# Fitting a three-helix minibinder to a greasy, charge-edged patch on a PIN-family toxin

The target is the putative toxin component, PIN family, of a toxin-antitoxin system from an Anaerolineae bacterium. The chosen site poses a mixed chemical problem. Target residues Val14, Leu25, Phe68, Leu72 and Ala74 to Ala76 offer nonpolar surface, which favors greasy side chains. Close by are charged Arg29, Asp30 and Glu34, along with backbone polar groups that want hydrogen-bonding partners. A binder has to satisfy both on one surface.

Every structure and every binding effect below is a presumably reasonable guess from a structure prediction model; nothing was measured.

Target sequence: MRVILDANLFISAVLVPYGRPAQILQAWRDGRFELVMSPAILAEIRRVLHYPRLQRKHGWSESEIDAFLDGLRAAAIIVPGRVKLAVVRDNPTDDKYVSAAVEADAAYIISGDEHLKAIGSYQGIMILAPAAFLQDVLGMLE

Starting binder sequence: KKLAKNLSDKDDRKLYRYLWQALILKSNAKKIGGELEKEGNEYYNEVSSYLKELEKKEKVSKKELEEVFKKFKKIQDKLIEKIKKAFQ

Predicted complex (target, then binder):
Amino acid sequence: MRVILDANLFISAVLVPYGRPAQILQAWRDGRFELVMSPAILAEIRRVLHYPRLQRKHGWSESEIDAFLDGLRAAAIIVPGRVKLAVVRDNPTDDKYVSAAVEADAAYIISGDEHLKAIGSYQGIMILAPAAFLQDVLGMLE
Amino acid sequence: KKLAKNLSDKDDRKLYRYLWQALILKSNAKKIGGELEKEGNEYYNEVSSYLKELEKKEKVSKKELEEVFKKFKKIQDKLIEKIKKAFQ
């Protein structure tokens, strides 16, 4: 099954090796689902990694940030970003997740964002919190 | 982007998934330092070197690939647990 992950899940997993983001990325590593990315989602991850406060925490050089993002690009299913929807009225910057999910025919979008979660589903695509995805879809409790 | 010419897209992505995770583990192990930092560097270098060798090959056997995935998963899972304990 194909899954879209909120950019924040990647940032959390960069900073700490535990918690629900780390468990979701471990499930991806173990082949439990196929990760989908788009240029817009990759660009957001890069932008957030350049926040000064986060740079101090991860301590990565530009070449290490490039390796991280190039690695995601190589490891994920990439959609070109041809689908452009306007569905998250209260937070249009989240439209990129729904757009990528539609373009890839994804089963899930995983996010803790209240604006995305308030949608619940879109064209058969389920929008789930990290805890619900781990518990109800992957059967992983903790 | 392609490693060995006979790799399926799925296996190609899986190898890069291991490299990507190895980079994160190296970074987290570096924050801890000591022996764990050395283990993180060694694992990343092993995965990275294997992928660089595959870029030069036309073919890799299914048996070799399965053994490599088992090896990487075993090392990676142990390293993850050590890092998690050290962060606690």

In the starting model, binder helix 1 did most of the work. Arg13 formed a salt bridge with target Glu34, Tyr16 lay against Ala74 and Ala75, and Trp20 covered the patch around Phe68. Helix 3 added Lys73, Gln76, Ile83, Lys84 and Phe87 along the edge. Each candidate below was compared with the parent sequence, meaning the best design up to that point.

## Leucine in place of Trp20, glutamine in place of Asn28, valine in place of Ile83

Binder Trp20 packed on target Phe10, Leu25, Trp28, Phe68, Gly71 and Leu72, and hydrogen-bonded to the backbone of Phe68. Asn28 only grazed the loop from Ala13 to Pro17, and Ile83 touched Pro17. This candidate was a better predicted binder, so all three substitutions entered the parent sequence. Leu20 kept Trp28, Phe68, Gly71 and Leu72 but lost the hydrogen bond. Gln28 gained hydrogen bonds to the backbone of Ala13, Val14 and Val16, a plausible source of the gain, though the three changes were not separated.

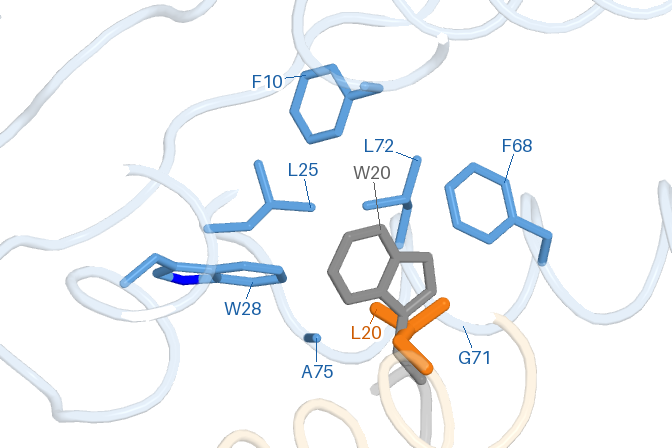
Close-up of leucine in place of Trp20, with the old side chain gray, the new one orange and target residues including Trp28, Phe68 and Leu72 blue. Throughout, dashed lines are the polar contacts of just the one model drawn; the discussion ignores those that don't recur across predictions.

## Phenylalanine in place of Leu20, tryptophan in place of Lys31, glutamate in place of Gln76

Leu20 sat on the Phe68 patch, Lys31 hydrogen-bonded to the backbone of target Leu15 and Lys57, and Gln76 lay against Arg29. The trio was predicted to diminish binding, and the parent sequence stood. Phe20 touched the same four residues as leucine, and Glu76 even gained a salt bridge with Arg29. Trp31 packed on Val14, Leu15 and His58 but gave up the lysine's hydrogen bonds. The contacts do not single out a culprit.

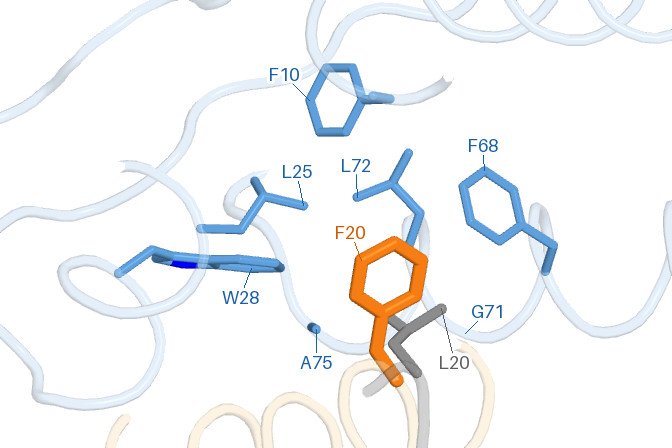
Close-up of phenylalanine in place of Leu20, with target Trp28, Phe68, Gly71 and Leu72 among the residues drawn.

## Phenylalanine in place of Arg13, arginine in place of Lys26, asparagine in place of Tyr44

Arg13 packed on target Ala75 and, in the starting design, paired with Glu34. Lys26 formed a salt bridge with Glu64, while Tyr44 made only slight contact with Ala67. The result was a much poorer predicted binder, and it was set aside. The model could not place this candidate reliably, so there are no new contacts to interpret. One likely factor is that phenylalanine carries no charge to answer Glu34.

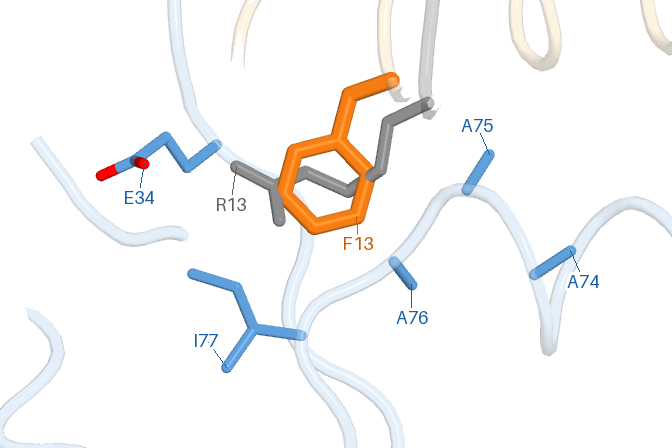
Close-up of phenylalanine in place of Arg13, with target Glu34 and Ala74 to Ile77 drawn.

## Lysine in place of Gln28, tyrosine in place of Lys31, tyrosine in place of Val83

Gln28 hydrogen-bonded to the backbone of the Ala13 to Val16 loop, Lys31 to that of Leu15 and Lys57, and Val83 packed on Pro17. Predicted binding was about level, and the parent sequence was kept. Lys28 retained a hydrogen bond to the backbone of Val14, Tyr31 made only faint contact with His58 and Gly59, and Tyr83 still met Pro17. Lysine, like glutamine, can hydrogen-bond to backbone, which may have helped limit the cost.

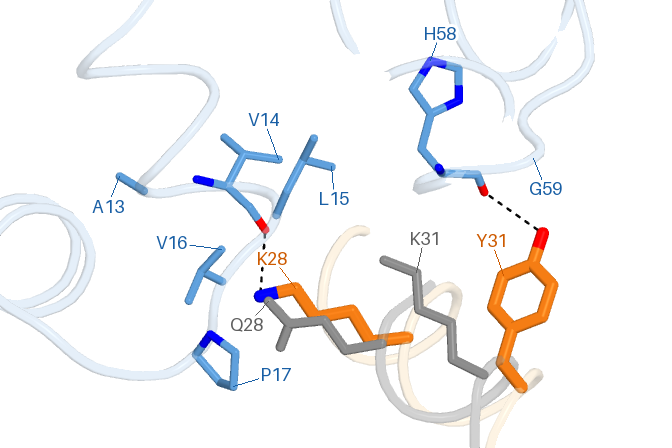
Close-up of lysine in place of Gln28 and tyrosine in place of Lys31, with target Ala13 to Pro17, His58 and Gly59 drawn.

## Alanine in place of Gly40

Gly40, in binder helix 2, had no steady contact with the target. Alanine there left predicted binding essentially unchanged, and the parent sequence stayed as it was. Ala40 made no steady contact either, which fits the flat result.

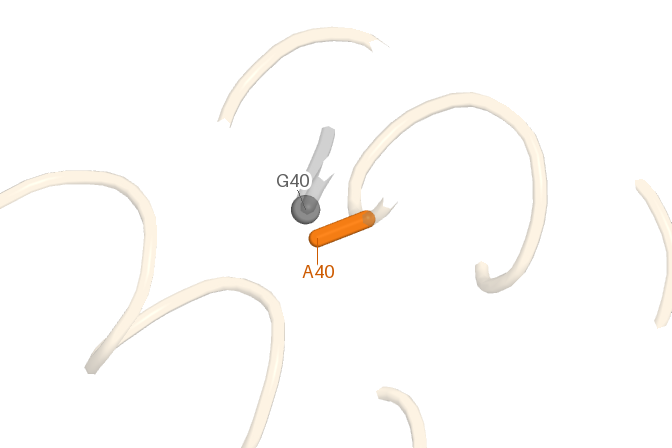
Close-up of alanine in place of Gly40, with no target residue near enough to be drawn.

## Tryptophan in place of Tyr16, valine in place of Lys84, methionine in place of Phe87

Tyr16 lay on target Ala74 and Ala75, Lys84 on Pro17, and Phe87 on Val16, Pro17 and Tyr18. This candidate was predicted to bind about as well as the parent sequence, which was retained. Trp16 held the same two alanines, Val84 reached Pro17 and Tyr18, and Met87 kept only Pro17. These contacts are largely nonpolar, so one greasy side chain could probably stand in for another.

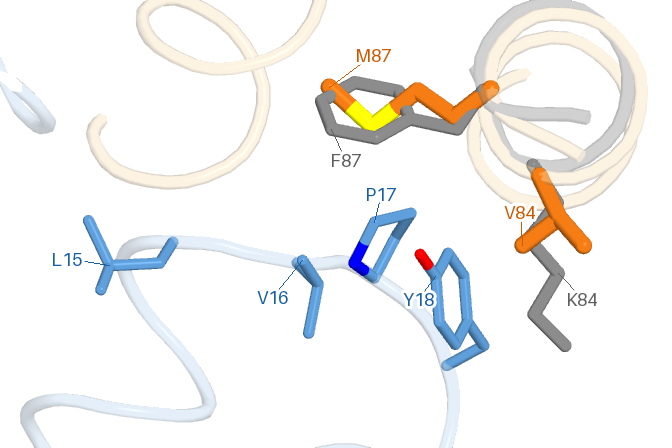
Close-up of methionine in place of Phe87 and valine in place of Lys84, with target Leu15 to Tyr18 drawn.

## Isoleucine in place of Arg13, tyrosine in place of Leu20, lysine in place of Ser27

Arg13 touched Ala75, Leu20 covered the Phe68 patch, and Ser27 hydrogen-bonded to Trp60 and to the backbone of His58. Predicted binding fell sharply, and the candidate was dropped. Again the model gave no trustworthy placement. Isoleucine, like phenylalanine, cannot pair with Glu34, but two other substitutions came with it and the blame cannot be divided.

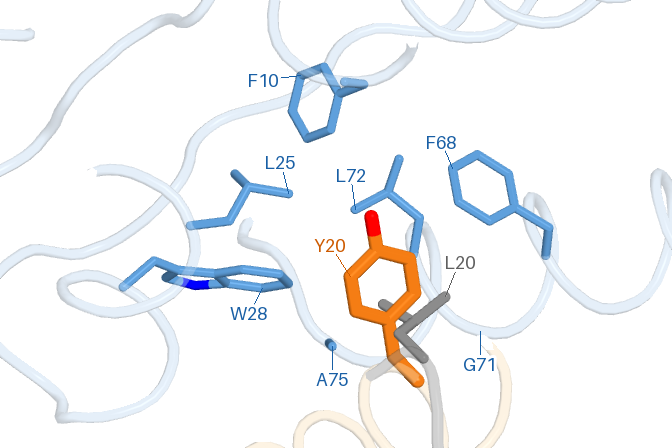
Close-up of tyrosine in place of Leu20, with target Trp28, Phe68, Gly71 and Leu72 among the residues drawn.

## Leucine in place of Lys1, leucine in place of Arg13, asparagine in place of Gln76

Lys1 had no steady contact, Arg13 packed on target Ala75, and Gln76 lay against Arg29. This was another much poorer predicted binder, and the parent sequence was unchanged. Leu13 still packed on Ala75, so that contact alone was not enough. Leucine's lack of charge near Glu34 probably mattered, although Asn76 also nearly lost Arg29.

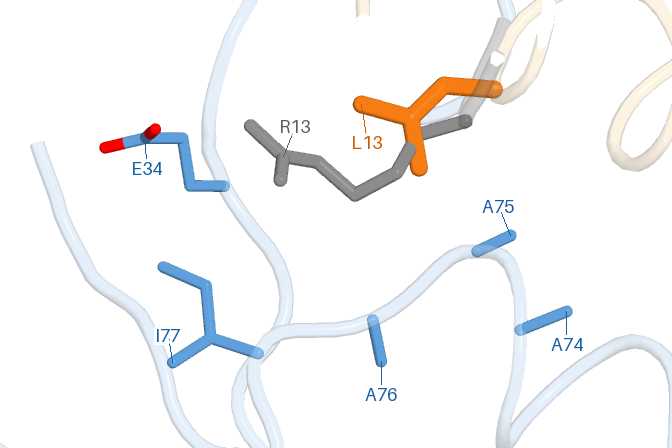
Close-up of leucine in place of Arg13, with target Glu34 and Ala74 to Ile77 drawn.

## Tyrosine in place of Leu23, aspartate in place of Ile24, phenylalanine in place of Lys31

Leu23 packed on target Trp60, Ala67 and Phe68, Ile24 on Val14 and Phe68, and Lys31 hydrogen-bonded to the backbone of Leu15 and Lys57. The trio was predicted to diminish binding severely and was not kept. No reliable placement emerged. Aspartate puts a negative charge where Ile24 had met nonpolar side chains, a likely contributor.

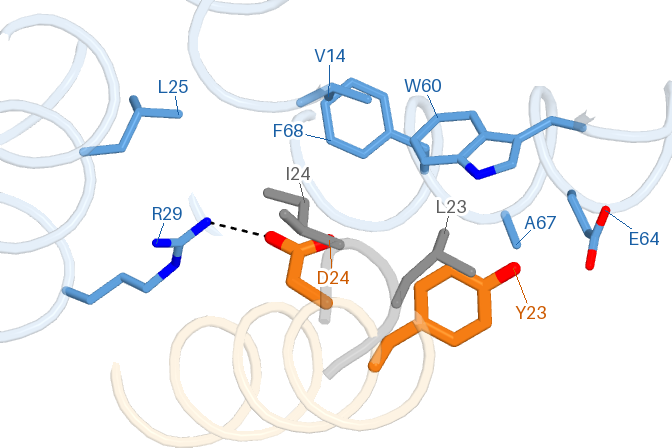
Close-up of tyrosine in place of Leu23 and aspartate in place of Ile24, with target Val14, Trp60, Ala67 and Phe68 among the residues drawn.

## Proline in place of Ser27

Ser27 hydrogen-bonded to target Trp60 and to the backbone of His58. With proline, predicted binding hardly moved, and serine stayed in the parent sequence. Pro27 packed on His58 and Trp60 without those hydrogen bonds. The retained packing may have offset their loss.

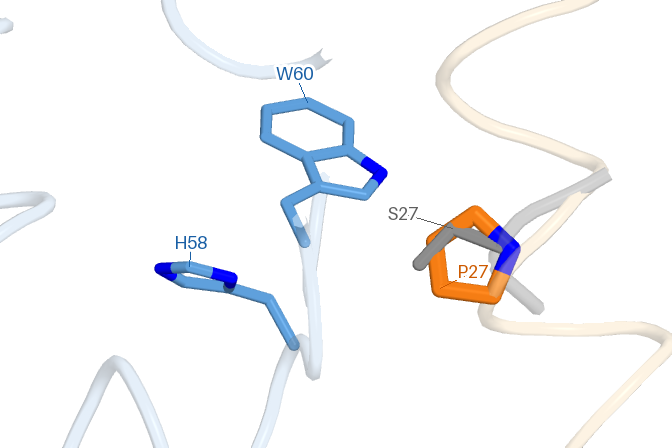
Close-up of proline in place of Ser27, with target His58 and Trp60 drawn.

## Asparagine in place of Asp12, alanine in place of Gly40, phenylalanine in place of Tyr43

None of these three binder residues had a steady contact with the target. Together they made a better predicted binder, and all three joined the parent sequence. Asn12 brushed Ala74; Ala40 and Phe43 touched nothing steadily. Alanine at position 40 had been neutral alone, so the gain more likely involved the other two, but the contacts do not explain it.

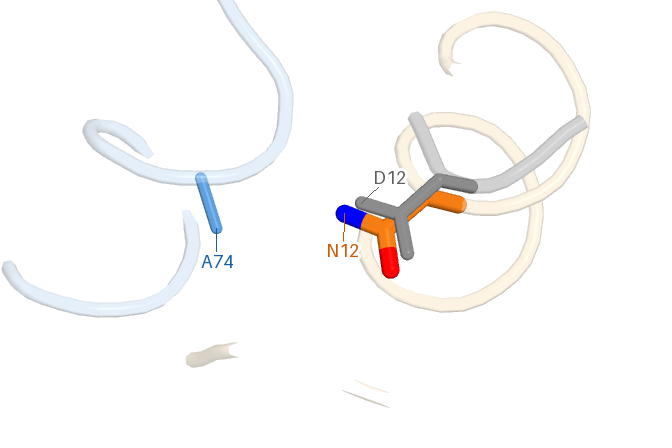
Close-up of asparagine in place of Asp12, with target Ala74 drawn.

## Isoleucine in place of Leu7

Leu7 sat in a binder loop without steady target contact. The swap made no real difference to predicted binding, and leucine was kept. Ile7 was equally remote from the target, in line with that outcome.

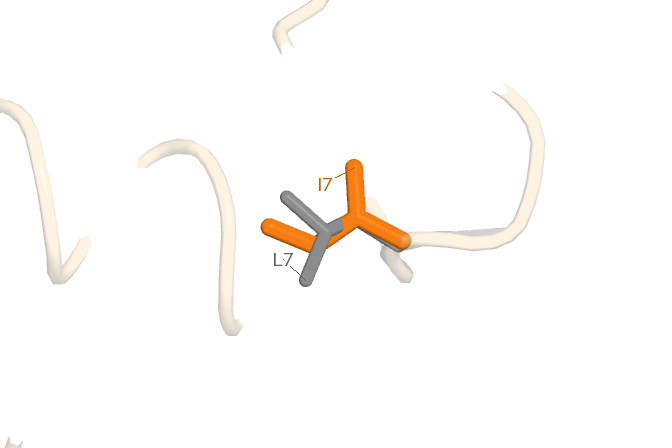
Close-up of isoleucine in place of Leu7, with no target residue near enough to be drawn.

## Isoleucine in place of Gln28

Gln28 hydrogen-bonded to the backbone of target Ala13 and Val14 and packed on Pro17. Isoleucine, tested alone, was a poorer predicted binder, so glutamine remained. Ile28 only skimmed Val14. Its side chain cannot hydrogen-bond, which probably left the loop's backbone groups unsatisfied. Arg13 regained its salt bridge with Glu34 here, evidently without making up the loss.

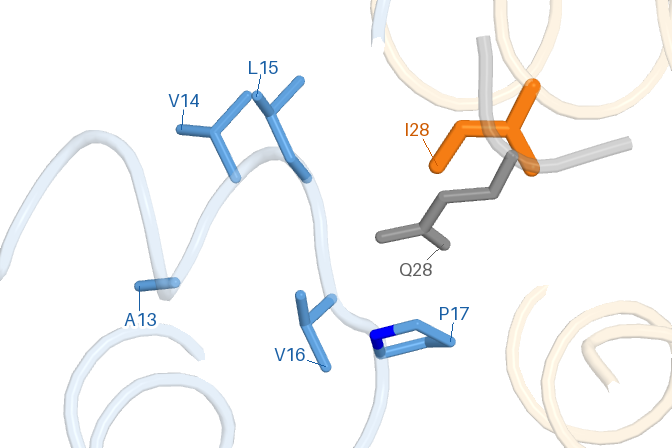
Close-up of isoleucine in place of Gln28, with target Ala13 to Pro17 drawn.

## Threonine in place of Leu20, phenylalanine in place of Leu23, phenylalanine in place of Ser27

Leu20 covered the Phe68 patch, Leu23 packed on Trp60, Glu64, Ala67 and Phe68, and Ser27 met His58 and Trp60. Predicted binding came out about even, and the parent sequence held. Thr20 kept Trp28 and hydrogen-bonded to the backbone of Gly71, while Phe27 spread over Val14, Leu15, His58 and Trp60. That added aromatic packing may have balanced the contacts lost at position 20.

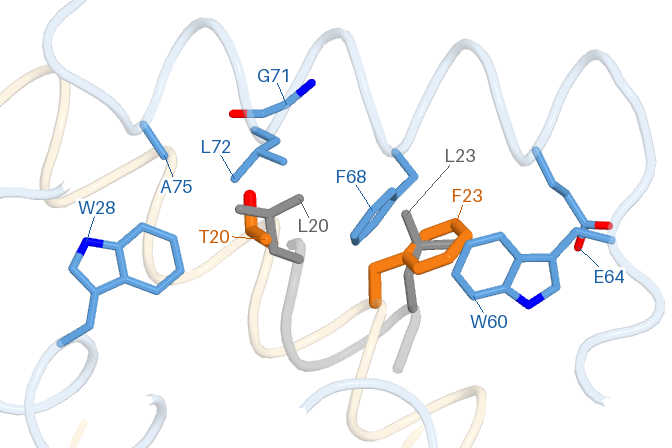
Close-up of threonine in place of Leu20 and phenylalanine in place of Leu23, with target Trp28, Trp60, Phe68 and Gly71 among the residues drawn.

## Tryptophan in place of Leu20, isoleucine in place of Gln21, tyrosine in place of Phe43

Leu20 covered the Phe68 patch, Gln21 hydrogen-bonded to and packed on target Arg29, and Phe43 had no steady contact. The combination was predicted to be no better or worse than the parent sequence, which stayed. Trp20 recovered Phe10, Leu25 and the hydrogen bond to the backbone of Phe68; Ile21 still packed on Arg29. Any opposing effects are hidden within the trio.

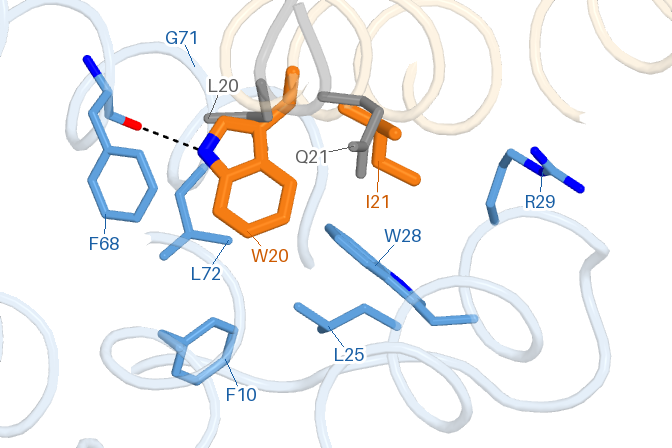
Close-up of tryptophan in place of Leu20 and isoleucine in place of Gln21, with target Phe10, Leu25, Arg29 and Phe68 among the residues drawn.

## Phenylalanine in place of Arg17, phenylalanine in place of Leu23, methionine in place of Ile24

Arg17 packed on target Trp28 and Arg29 and hydrogen-bonded to the backbone of Arg29. Leu23 and Ile24 both packed on Phe68. This was a poorer predicted binder and was not adopted. Phe17 kept the packing but lost the hydrogen bond, a likely cost. Met24 added Leu25, which did not rescue the set.

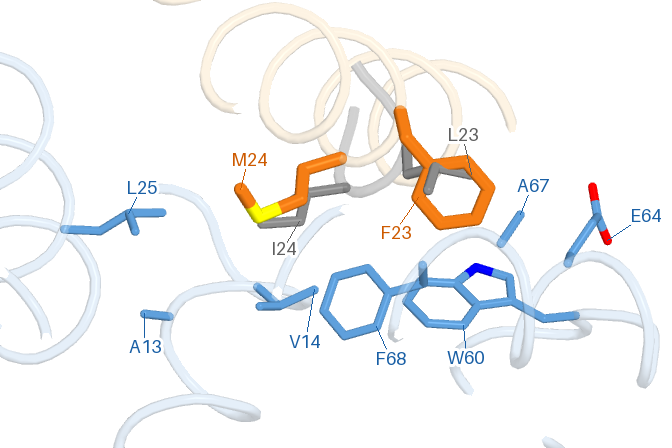
Close-up of phenylalanine in place of Leu23 and methionine in place of Ile24, with target Val14, Leu25, Trp60 and Phe68 among the residues drawn.

## Lysine in place of Leu20

Leu20 packed on target Trp28, Phe68, Gly71 and Leu72. Lysine alone was predicted to diminish binding, and leucine was retained. Lys20 touched the same four residues, but its positive charge probably suited this mostly nonpolar patch poorly.

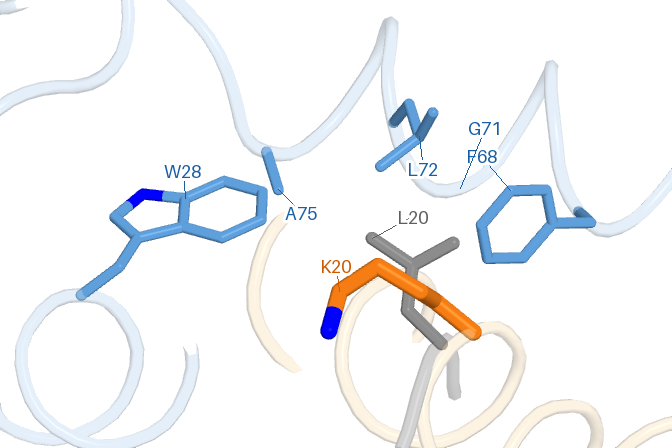
Close-up of lysine in place of Leu20, with target Trp28, Phe68, Gly71 and Leu72 among the residues drawn.

## Isoleucine in place of Gln21

Gln21 hydrogen-bonded to target Arg29 and packed on it. Isoleucine, this time alone, was predicted to boost binding and entered the parent sequence. Ile21 gave up the hydrogen bond but packed on both Leu25 and Arg29, so added nonpolar contact is the likely reason. Arg13 also regained its salt bridge with Glu34, though that had appeared in poorer candidates too.

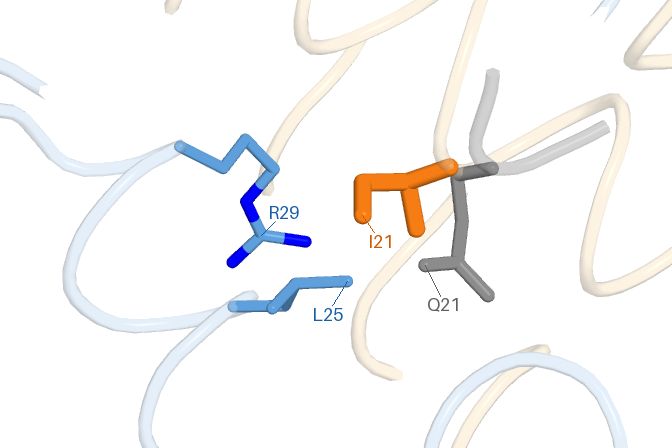
Close-up of isoleucine in place of Gln21, with target Leu25 and Arg29 drawn.

## The final design

This last parent sequence was the best overall, and a much better predicted binder than the starting design. It carried Asn12, Leu20, Ile21, Gln28, Ala40, Phe43 and Val83.

Final binder sequence: KKLAKNLSDKDNRKLYRYLLIALILKSQAKKIGGELEKEANEFYNEVSSYLKELEKKEKVSKKELEEVFKKFKKIQDKLIEKVKKAFQ

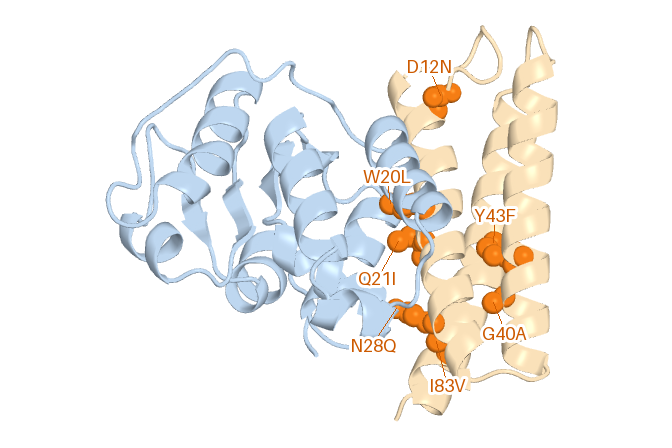
The whole final complex, with the target pale blue, the binder pale orange and the side chains that differ from the start shown as orange spheres.

## What this target wants from a binder

The predictions favored a helix 1 that alternates greasy and polar jobs. Positions 20, 21, 23 and 24 faced the nonpolar patch around target Leu25 and Phe68. Uncharged side chains suited it best: lysine at 20 cost binding on its own, and isoleucine at 21 helped on its own. Leucine at 20 was not uniquely required, since threonine and tryptophan held level in combinations.

Position 13 favored arginine, beside Glu34. Phenylalanine, isoleucine and leucine there all appeared in much poorer candidates, though never alone. Arginine at 17 also looked worth keeping, on the weaker evidence of one mixed candidate. Position 28 favored a side chain able to hydrogen-bond to the backbone of the Ala13 to Val16 loop; isoleucine alone did worse. Lysine at 31 had a similar role, but its replacements gave mixed results, always in company.

Position 27 tolerated proline, and helix 3 accepted several nonpolar side chains at 83, 84 and 87 around Pro17. The predictions advise against putting charge into the Phe68 patch, removing Arg13, or trading Gln28 for a purely greasy residue. They also warn against judging by contacts alone: the gain that came with Asn12, Ala40 and Phe43 had almost no contact to explain it.